# Editing a nanobody against a Nocardioides winged helix-turn-helix protein

The binder covers a surface of helices and loops on its target, a winged helix-turn-helix domain-containing protein from Nocardioides. Methionines, leucines and tryptophans lie there among charged side chains, beside a stretch of accessible backbone.

Target sequence: MPDEPRRLKDPRELRAIAHPLRMAILEQLTMHGPLTATELSERLGESPANCSWHLRKLAEHNFVEEAESTGGRRRPWQVSSIGMGWNQEDDADAETLMAGHALTRMWLERWVDRFLTAEQAVADKPEWRRAATLSQSATWLTADELAEMNAEMSAVMMRHLDRLEDPSKRPEGAQLCELVGWGAPVDPSIAGESR

Starting nanobody sequence: QVQLVESGGGLVQAGGSLRLSCAASGSTFFIFLVGWYRQAPGKERELVAAINLISGYQYYADSVKGRFTISRDNAKNTVYLQMNSLKPEDTAVYYCAALAFGVYSAYWGQGTQVTVSS

The predicted pose of the binder on its target:
């Protein structure tokens, strides 16, 4: 019988991946694995010893595993399972919610850093500078209305998904772009109202 | 690597129903978004439904609202598309696609043919 899919409900598992270097390791192995700790250190600008230590932390929670060596003495690492979702179980306890919040914070920080880097990179490229934008809107919504609007934003972001796998669908002059969005309730005091 | 396997396609009469499945296997970071796309001959591939695996919220293209339902089985790493009140215009190859955090590629299935006869 096939193994059950992995759910990230355990706060210890969430905390294991809520670390900047461990997140970066998982991204590299997912896109380019299998890789040795030395190869990861070269890609990430970290020491091989530090990469190896974090790989073992990930392995304790079965996010990664050693793979077969292809002629060297060092065994490469690879991602060992599929994770699907976190933070959205109605029965999650406070420890699980806090661990999921830490993971969300790290993703947001990574996305903000990439946006700020992109602003610098396109400073002398007017067409890209005009296309790259930051926007914000606020209004009064019910939870269902907020969920609907977030789903519509996701659908817009998925519009050209087939270009990721198929270079022949990319128009001339296309560059890889990252689109990020979120909507969330906020404290009304940002608009000068009492809670 | 991740494999997505679609199943459940076939030939059906107009007004009928089919249920497609998209099962994911292999290794990846977190899949957070799964979409069903379709492509009819001579047409561009279009998104027909999607589910966000973090929030559970669902998207439907206008052409399928009220007839198609996307869902997930939390235990089986599987996403479904229930297609009711099928029309000949729904004839296409249906593909599932998945996005994982931190990966700048989408994972695609091989597709399953749906044919709706009048």
């Amino acid at each position: 019988m096939p193994d059950e899919p992995r759910r990230l409900k355990d706060p210890r598992e969430l905390r294991a991946i809520a670390h900047p270097l461990r997140m970066a390791i998982l991204e590299q192995l997912t896109m380019h694995g299998p890789l040795t700790a030395t190869e990861l250190s070269e890609r990430l600008g970290e020491s091989p010893a530090n990469c190896s230590w974090h790989l073992r932390k990930l392995a304790e929670h079965n996010f990664v595993e050693e793979a077969e060596s292809t002629g060297g003495r060092r065994r490469p690492w690879q991602v060992s399972s599929i994770g699907m979702g976190w933070n959205q179980e109605d029965d999650a306890d406070a420890e699980t919610l806090m661990a999921g919040h830490a993971l969300t914070r790290m993703w947001l920080e990574r996305w903000v850093d990439r946006f700020l880097t992109a602003e610098q990179a396109v400073a002398d490229k007017p067409e890209w500078r005009r296309a790259a934008t930051l926007s914000q809107s606020a209004t009064w919504l019910t939870a269902d209305e907020l969920a609907e609007m977030n789903a519509e934003m996701s659908a817009v972001m998925m519009r050209h998904l087939d270009r990721l796998e198929d270079p022949s669908k990319r128009p001339e002059g296309a560059q890889l772009c990252e689109l990020v969005g979120w909507g969330a309730p906020v404290d009304p005091s940002i608009a000068g109202e009492s809670r | 690597q991740v494999q997505l396997v679609e199943s459940g396609g076939g030939l059906v009469q107009a007004g009928g129903s089919l249920r497609l499945s998209c099962a994911a296997s292999g290794s990846t970071f977190f899949i957070f978004l799964v979409g069903w796309y379709r492509q009819a001959p001579g047409k561009e591939r279009e998104l027909v439904a999607a589910i966000n695996l973090i929030s559970g919220y669902q998207y439907y293209a206008d052409s399928v609202k009220g007839r198609f339902t996307i869902s997930r089985d939390n235990a089986k790493n599987t996403v479904y598309l229930q297609m009711n009140s099928l029309k000949p215009e729904d004839t296409a190859v249906y593909y599932c696609a998945a996005l994982a955090f931190g990966v700048y590629s989408a994972y695609w299935g091989q597709g399953t043919q749906v044919t709706v006869s009048s």

The nanobody's first binding loop, CDR1, follows target residues Val79 to Trp86, with CDR2 alongside. CDR3 reaches target Met31, Trp107 and Arg114, while the framework lies against the target helix bearing Met158 and Leu161. Numbering is sequential along each chain and follows no antibody scheme.

All structures and binding effects here are computed estimates that experiments would have to confirm. Each design edits the binder and is compared with its parent, the best design so far.

Design 1. The edit p.Phe101Val shrinks a CDR3 ring that rests against target Trp86, Trp107 and Trp111. Binding to the target is examined, and the predicted result is parity with the parent, which is kept. Valine reaches only Trp107, suggesting that the ring's wider contacts add little on balance.

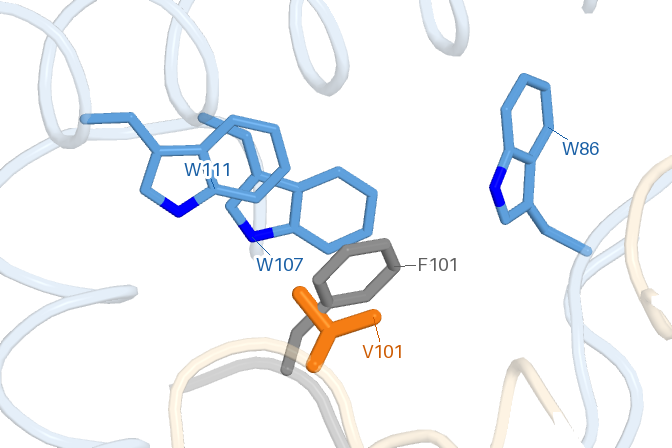
The p.Phe101Val site, with the old side chain gray, the new one orange, and target Trp86, Trp107 and Trp111 blue. Throughout, dashed lines are the polar contacts of just the one model drawn; some don't hold up in repeat predictions, and the text doesn't count them.

Design 2. In p.Gly35Leu/p.Leu99Met, the original glycine grazes target Met158 and the original CDR3 leucine lies against target Leu161. Here the pair sharply lowers predicted binding. No reliable pose emerges. Adding a side chain where glycine has none may crowd the target helix, though either edit could be responsible.

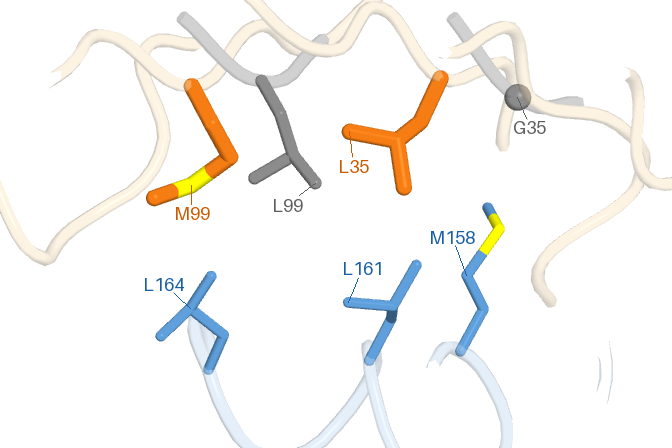
The p.Gly35Leu/p.Leu99Met sites with target Met158, Leu161 and Leu164.

Design 3. The edit p.Phe101Leu puts an aliphatic side chain in place of the ring that meets target Trp86, Trp107 and Trp111. This variant is expected to bind about equally well, and the parent stays. Leucine retains Trp107 and Trp111. Together with the valine result, this suggests that a smaller hydrophobic group serves as well as an aromatic one here.

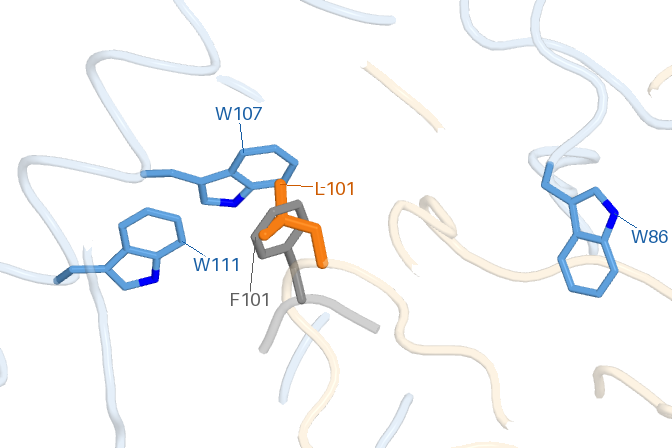
The p.Phe101Leu site with target Trp86, Trp107 and Trp111.

Design 4. With p.Gly35Lys, a long, charged side chain replaces the glycine that skims target Met158. When this edit is modeled, the complex is strongly destabilized. The binder cannot be placed with confidence. Lysine probably lacks room, and burying its charge beside methionine would mean shedding water with little compensation.

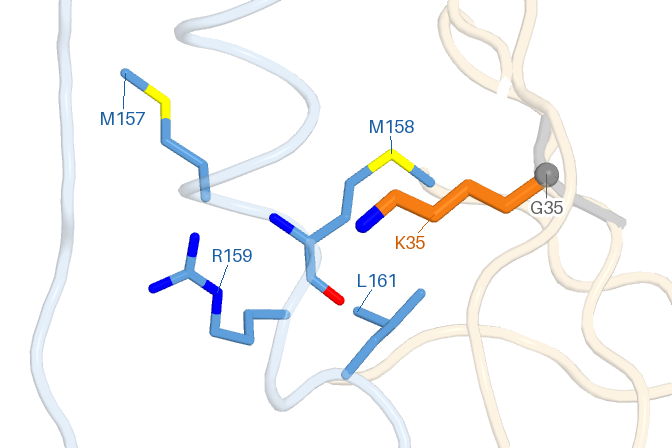
The p.Gly35Lys variant laid onto the parent's pose, with target Met157, Met158, Arg159 and Leu161.

Design 5. The pair p.Ser27Pro/p.Phe30Thr alters CDR1, where serine hydrogen-bonds to the backbone of target Val79 and phenylalanine sits among target Leu8, Ile17, Gly83 and Trp86. If these edits were made, binding would be expected to suffer. Proline still touches Val79 but has no hydroxyl for the bond, and threonine only brushes Trp86. Binder Phe29 also leaves target Met23 and Trp107. A new bond from binder Thr28 to the backbone of target Met84 apparently cannot offset these losses.

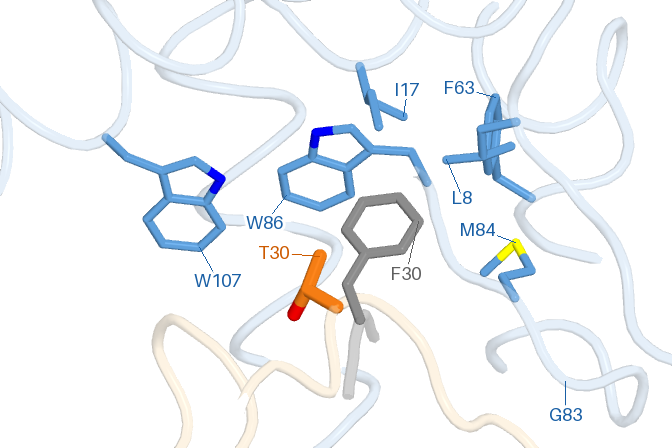
The p.Phe30Thr site with target Leu8, Ile17, Gly83 and Trp86.

Design 6. The pair p.Tyr104Arg/p.Ser105Glu introduces charges into CDR3. The tyrosine hydrogen-bonds to target Arg114 and Glu178 and leans on Leu176, while the serine scarcely reaches target Leu164. The computed result for binding is a large loss relative to the parent. No dependable pose is available to explain it. Repulsion is plausible, since the new arginine could face target Arg114 and the new glutamate target Glu165.

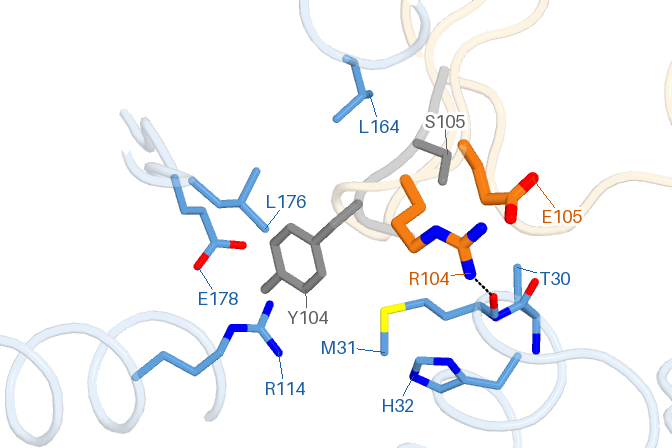
The p.Tyr104Arg/p.Ser105Glu sites with target Arg114, Leu164, Leu176 and Glu178.

Design 7. In p.Ile31Leu/p.Gly35Phe, the outgoing isoleucine touches target Met84 and pairs its backbone with target Gly83, and the glycine lies just beside target Met158. Here the edits greatly lower modeled binding, leaving the pose uncertain. Leucine could in principle keep the backbone bond, so bulk at binder position 35 is the likelier cause, as the lysine variant suggests.

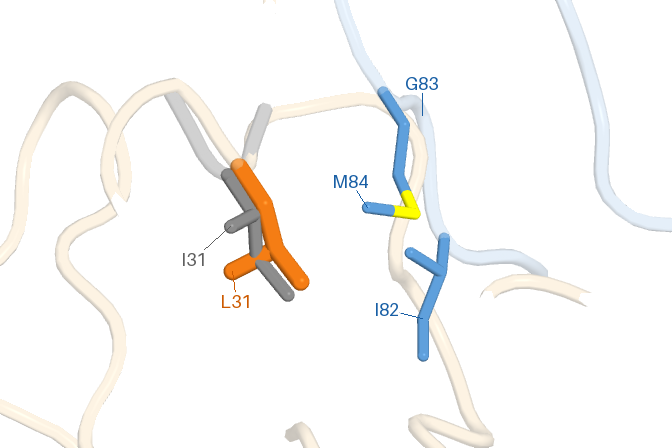
The p.Ile31Leu site, laid onto the parent's pose, with target Ile82, Gly83 and Met84.

Design 8. The edit p.Ala106Ile enlarges a CDR3 alanine that sits against target Leu161. The variant binds worse, according to the prediction. Isoleucine adds contacts with target Leu164 and Glu165, but binder Phe29 loses target Met23 and Trp107, and binder Phe30 loses target Gly83. The extra bulk may shift the whole binder, so that a local gain costs packing elsewhere.

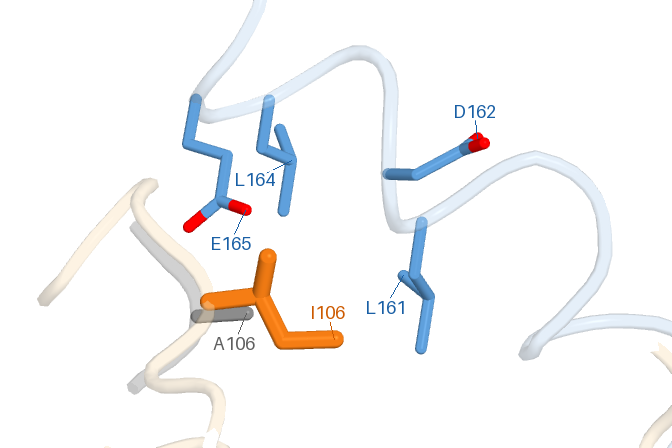
The p.Ala106Ile site with target Leu161, Asp162, Leu164 and Glu165.

Design 9. The pair p.Phe29Pro/p.Gln58Phe replaces a CDR1 ring contacting target Ile17, Met23, Leu26 and Trp107, and a CDR2 glutamine grazing target Ala151. When modeled, the complex is about as stable as before, and the parent is retained. Proline meets target Thr30, the new phenylalanine remains peripheral, and binder Ile31 loses its backbone bond to target Gly83. The contacts do not explain why these losses cost so little.

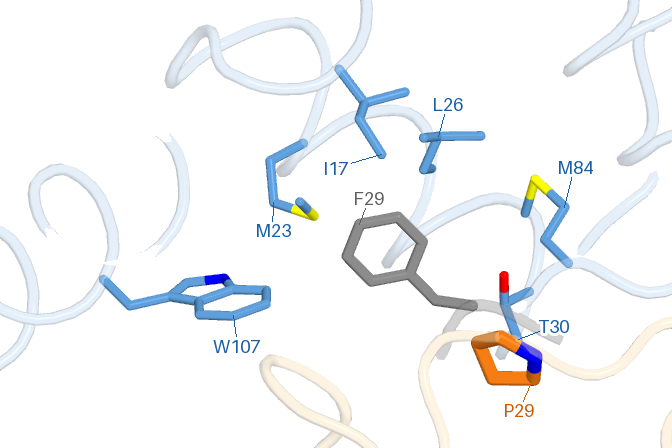
The p.Phe29Pro site with target Ile17, Met23, Leu26, Thr30 and Trp107.

Design 10. The edit p.Ala106Phe places a ring where alanine's methyl group meets target Leu161. If it were made, binding would be severely compromised, the model predicts. No trustworthy pose results. Phenylalanine is larger than isoleucine and fares worse, which fits a tight space against this helix.

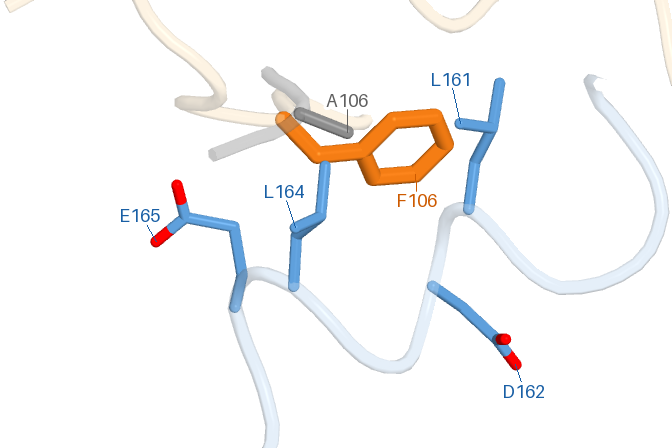
The p.Ala106Phe site with target Leu161, Asp162, Leu164 and Glu165.

Design 11. The edit p.Tyr104Phe removes the hydroxyl from the CDR3 tyrosine that hydrogen-bonds to target Arg114 and Glu178 and rests on Leu176. Binding is examined, and the predicted result is a gain over the parent, so the edit is carried forward. The ring now lies against Arg114, Leu176 and Glu178 without those bonds. They may never have repaid the cost of stripping water from the hydroxyl.

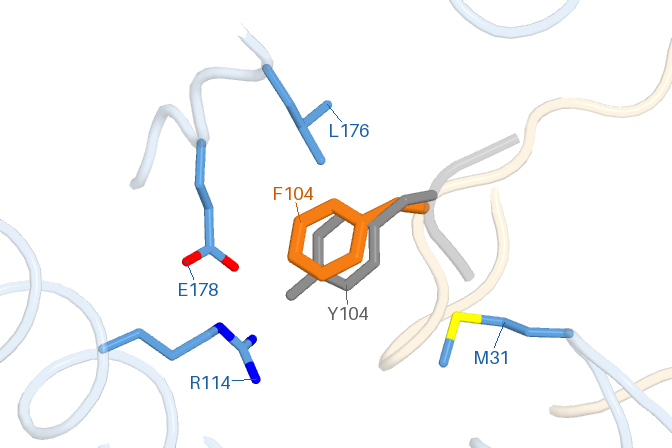
The p.Tyr104Phe site with target Met31, Arg114, Leu176 and Glu178.

Design 12. The CDR3 pair p.Gly102Asn/p.Ala106His replaces a glycine that skims target Glu27 and Met31, and the alanine that touches target Leu161 and, in this parent, bonds through its backbone to target Glu165. Here the edits lower predicted binding steeply. Asparagine meets Glu27, while histidine contacts target Leu161 and Leu164 and bonds to the Glu165 backbone. However, binder Tyr37, Phe101 and Val103 lose packing against target Met158, Trp111 and Thr30, respectively. Crowding at binder position 106 again seems likely, though losing a flexible glycine may contribute.

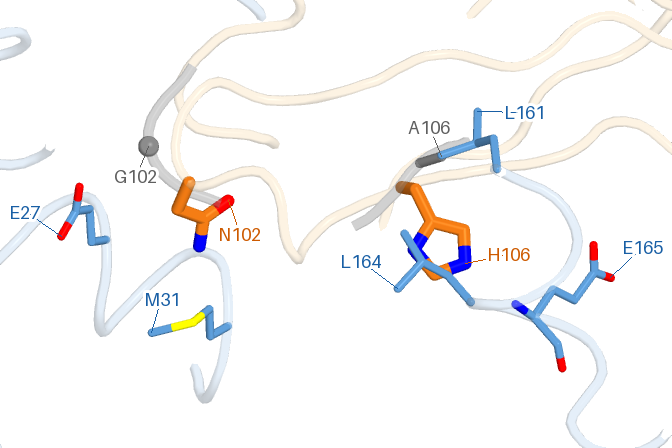
The p.Gly102Asn/p.Ala106His sites with target Glu27, Met31, Leu161, Leu164 and Glu165.

Design 13. In p.Tyr57Gln/p.Val103Trp, the original CDR2 tyrosine covers target Ala147, Glu148 and Ala151, and the CDR3 valine touches target Thr30 and Met31. The variant is predicted to bind about equally well and is set aside. Glutamine keeps only Ala147, while tryptophan reaches target Met23, Leu26, Glu27 and Trp107. Binder Ser27 also lets go of target Val79, so gains and losses may cancel.

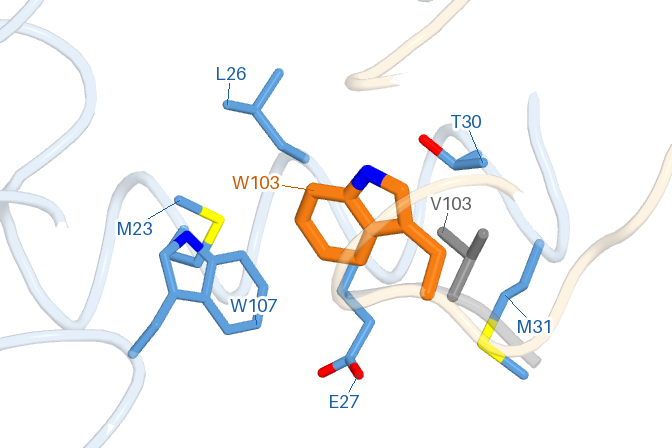
The p.Val103Trp site with target Met23, Leu26, Glu27, Thr30, Met31 and Trp107.

Design 14. The edit p.Phe29Tyr adds a hydroxyl to the CDR1 ring, which in this parent contacts target Met23, Leu26 and Thr30. When it is modeled, the stability of the complex is essentially unaffected, and the parent stands. Tyrosine trades Met23 for target Glu27 and keeps the rest. As with proline, this position appears tolerant.

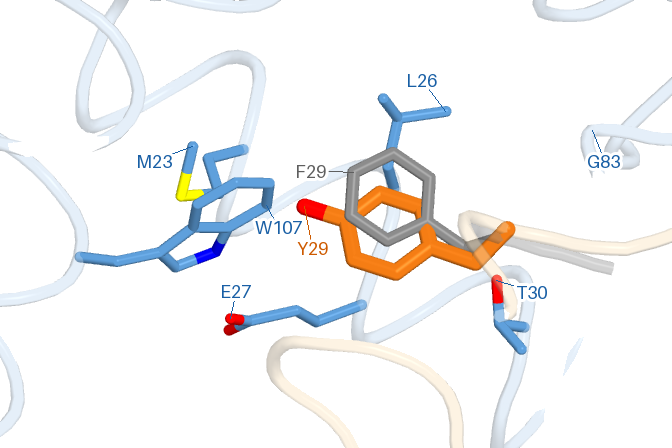
The p.Phe29Tyr site with target Met23, Leu26, Glu27 and Thr30.

Design 15. The pair p.Ile54Asn/p.Ser105Lys replaces a CDR2 isoleucine resting on target Trp86 and a CDR3 serine in faint contact with target Leu164 and Glu165. If these edits were made, binding would be expected to improve, and both pass into the parent. Asparagine hydrogen-bonds to the Trp86 backbone, lysine forms a salt bridge with Glu165, and binder Phe32 settles against target Gly85 and Trp86. Each edit supplies a suitable polar partner, so either or both could account for the gain.

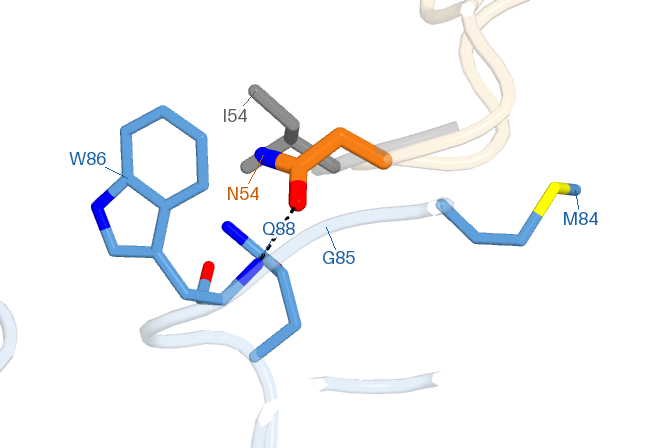
The p.Ile54Asn site with target Met84, Gly85, Trp86 and Gln88.

Design 16. The pair p.Phe32Val/p.Gly35Phe changes the CDR1 ring lying on target Gly85 and Trp86 and the glycine next to target Met158. Computed binding shows a large loss relative to the parent. Valine keeps only Trp86. The new ring contacts target Met158 and Leu161, but binder Leu33 loses Met158, as though displaced. This fits the other designs that enlarge binder position 35, although the valine may share the blame.

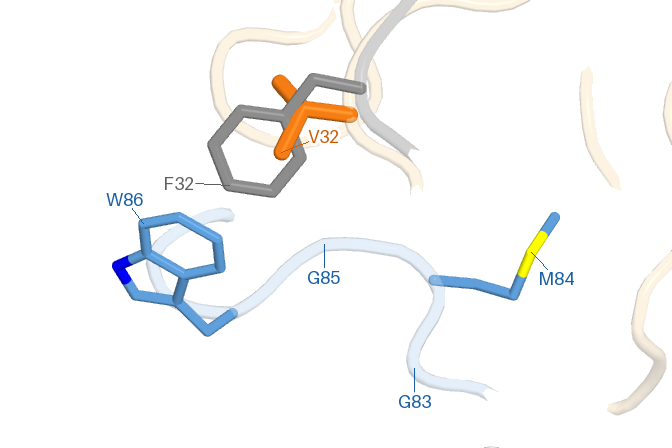
The p.Phe32Val site with target Gly83, Met84, Gly85 and Trp86.

Design 17. In p.Leu53Val/p.Val103Phe, the outgoing CDR2 leucine touches target Met84, and the CDR3 valine touches target Glu27 and Met31. Here the edits raise predicted binding, and both are kept. Binder Val53 still meets Met84, while Phe103 spreads across target Met23, Leu26, Glu27, Thr30 and Trp107. Binder Phe30 exchanges target Ile17 for Arg6 and Phe63. Fuller packing by Phe103 is a plausible reason, but that edit is never tested alone. Tryptophan reaches the same patch without a gain, perhaps because of its size or its accompanying edit.

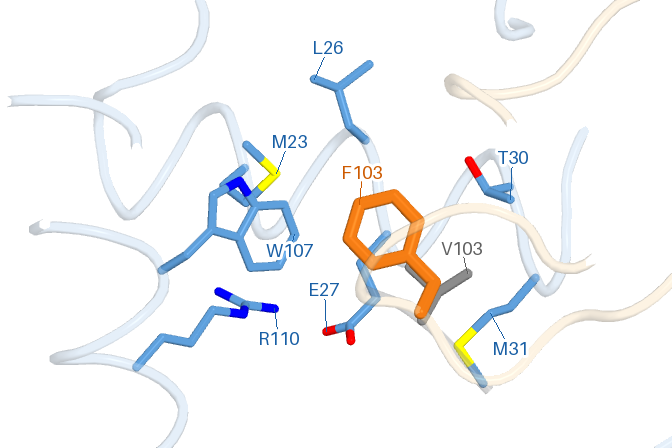
The p.Val103Phe site with target Met23, Leu26, Glu27, Thr30 and Trp107.

Design 17 is the best overall and carries p.Leu53Val/p.Ile54Asn/p.Val103Phe/p.Tyr104Phe/p.Ser105Lys. It is predicted to bind far better than the starting nanobody, with a confidently modeled interface.

Final sequence: QVQLVESGGGLVQAGGSLRLSCAASGSTFFIFLVGWYRQAPGKERELVAAINVNSGYQYYADSVKGRFTISRDNAKNTVYLQMNSLKPEDTAVYYCAALAFGFFKAYWGQGTQVTVSS

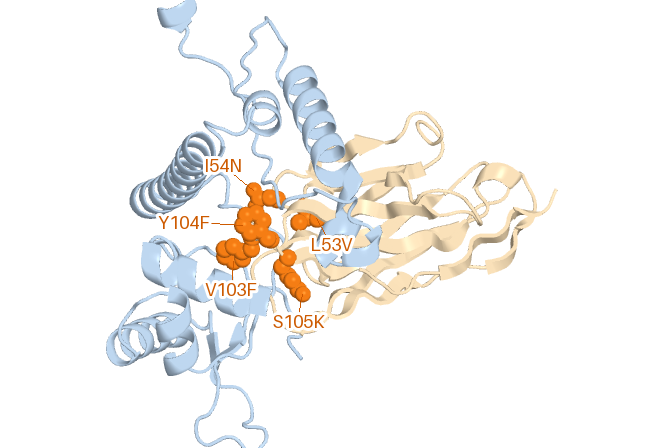
The whole final complex, with the target pale blue, the binder pale orange, and side chains that differ from the start as orange spheres.

The predictions favor a binder that brings hydrophobic CDR3 side chains to this target. Binder position 104 prefers phenylalanine to tyrosine beside target Arg114 and Leu176, the only gain traced to a single edit. Phenylalanine at binder position 103 appears to suit the patch around target Met23 and Leu26, while position 101 accepts phenylalanine, leucine or valine. Polar partners are favored as a pair: binder Asn54 for the target backbone at Trp86, and binder Lys105 for target Glu165.

In CDR1, the favored design keeps Ser27 and the Ile31 backbone hydrogen-bonded to the target's backbone, with rings at binder positions 30 and 32 against target Trp86. Binder position 29 is more forgiving. The predictions disfavor combining binder Pro27 with Thr30, or Arg104 with Glu105. Most consistently, they favor keeping binder Gly35 and Ala106 small, since every design that adds bulk there, facing target Met158 and Leu161, is predicted to bind worse.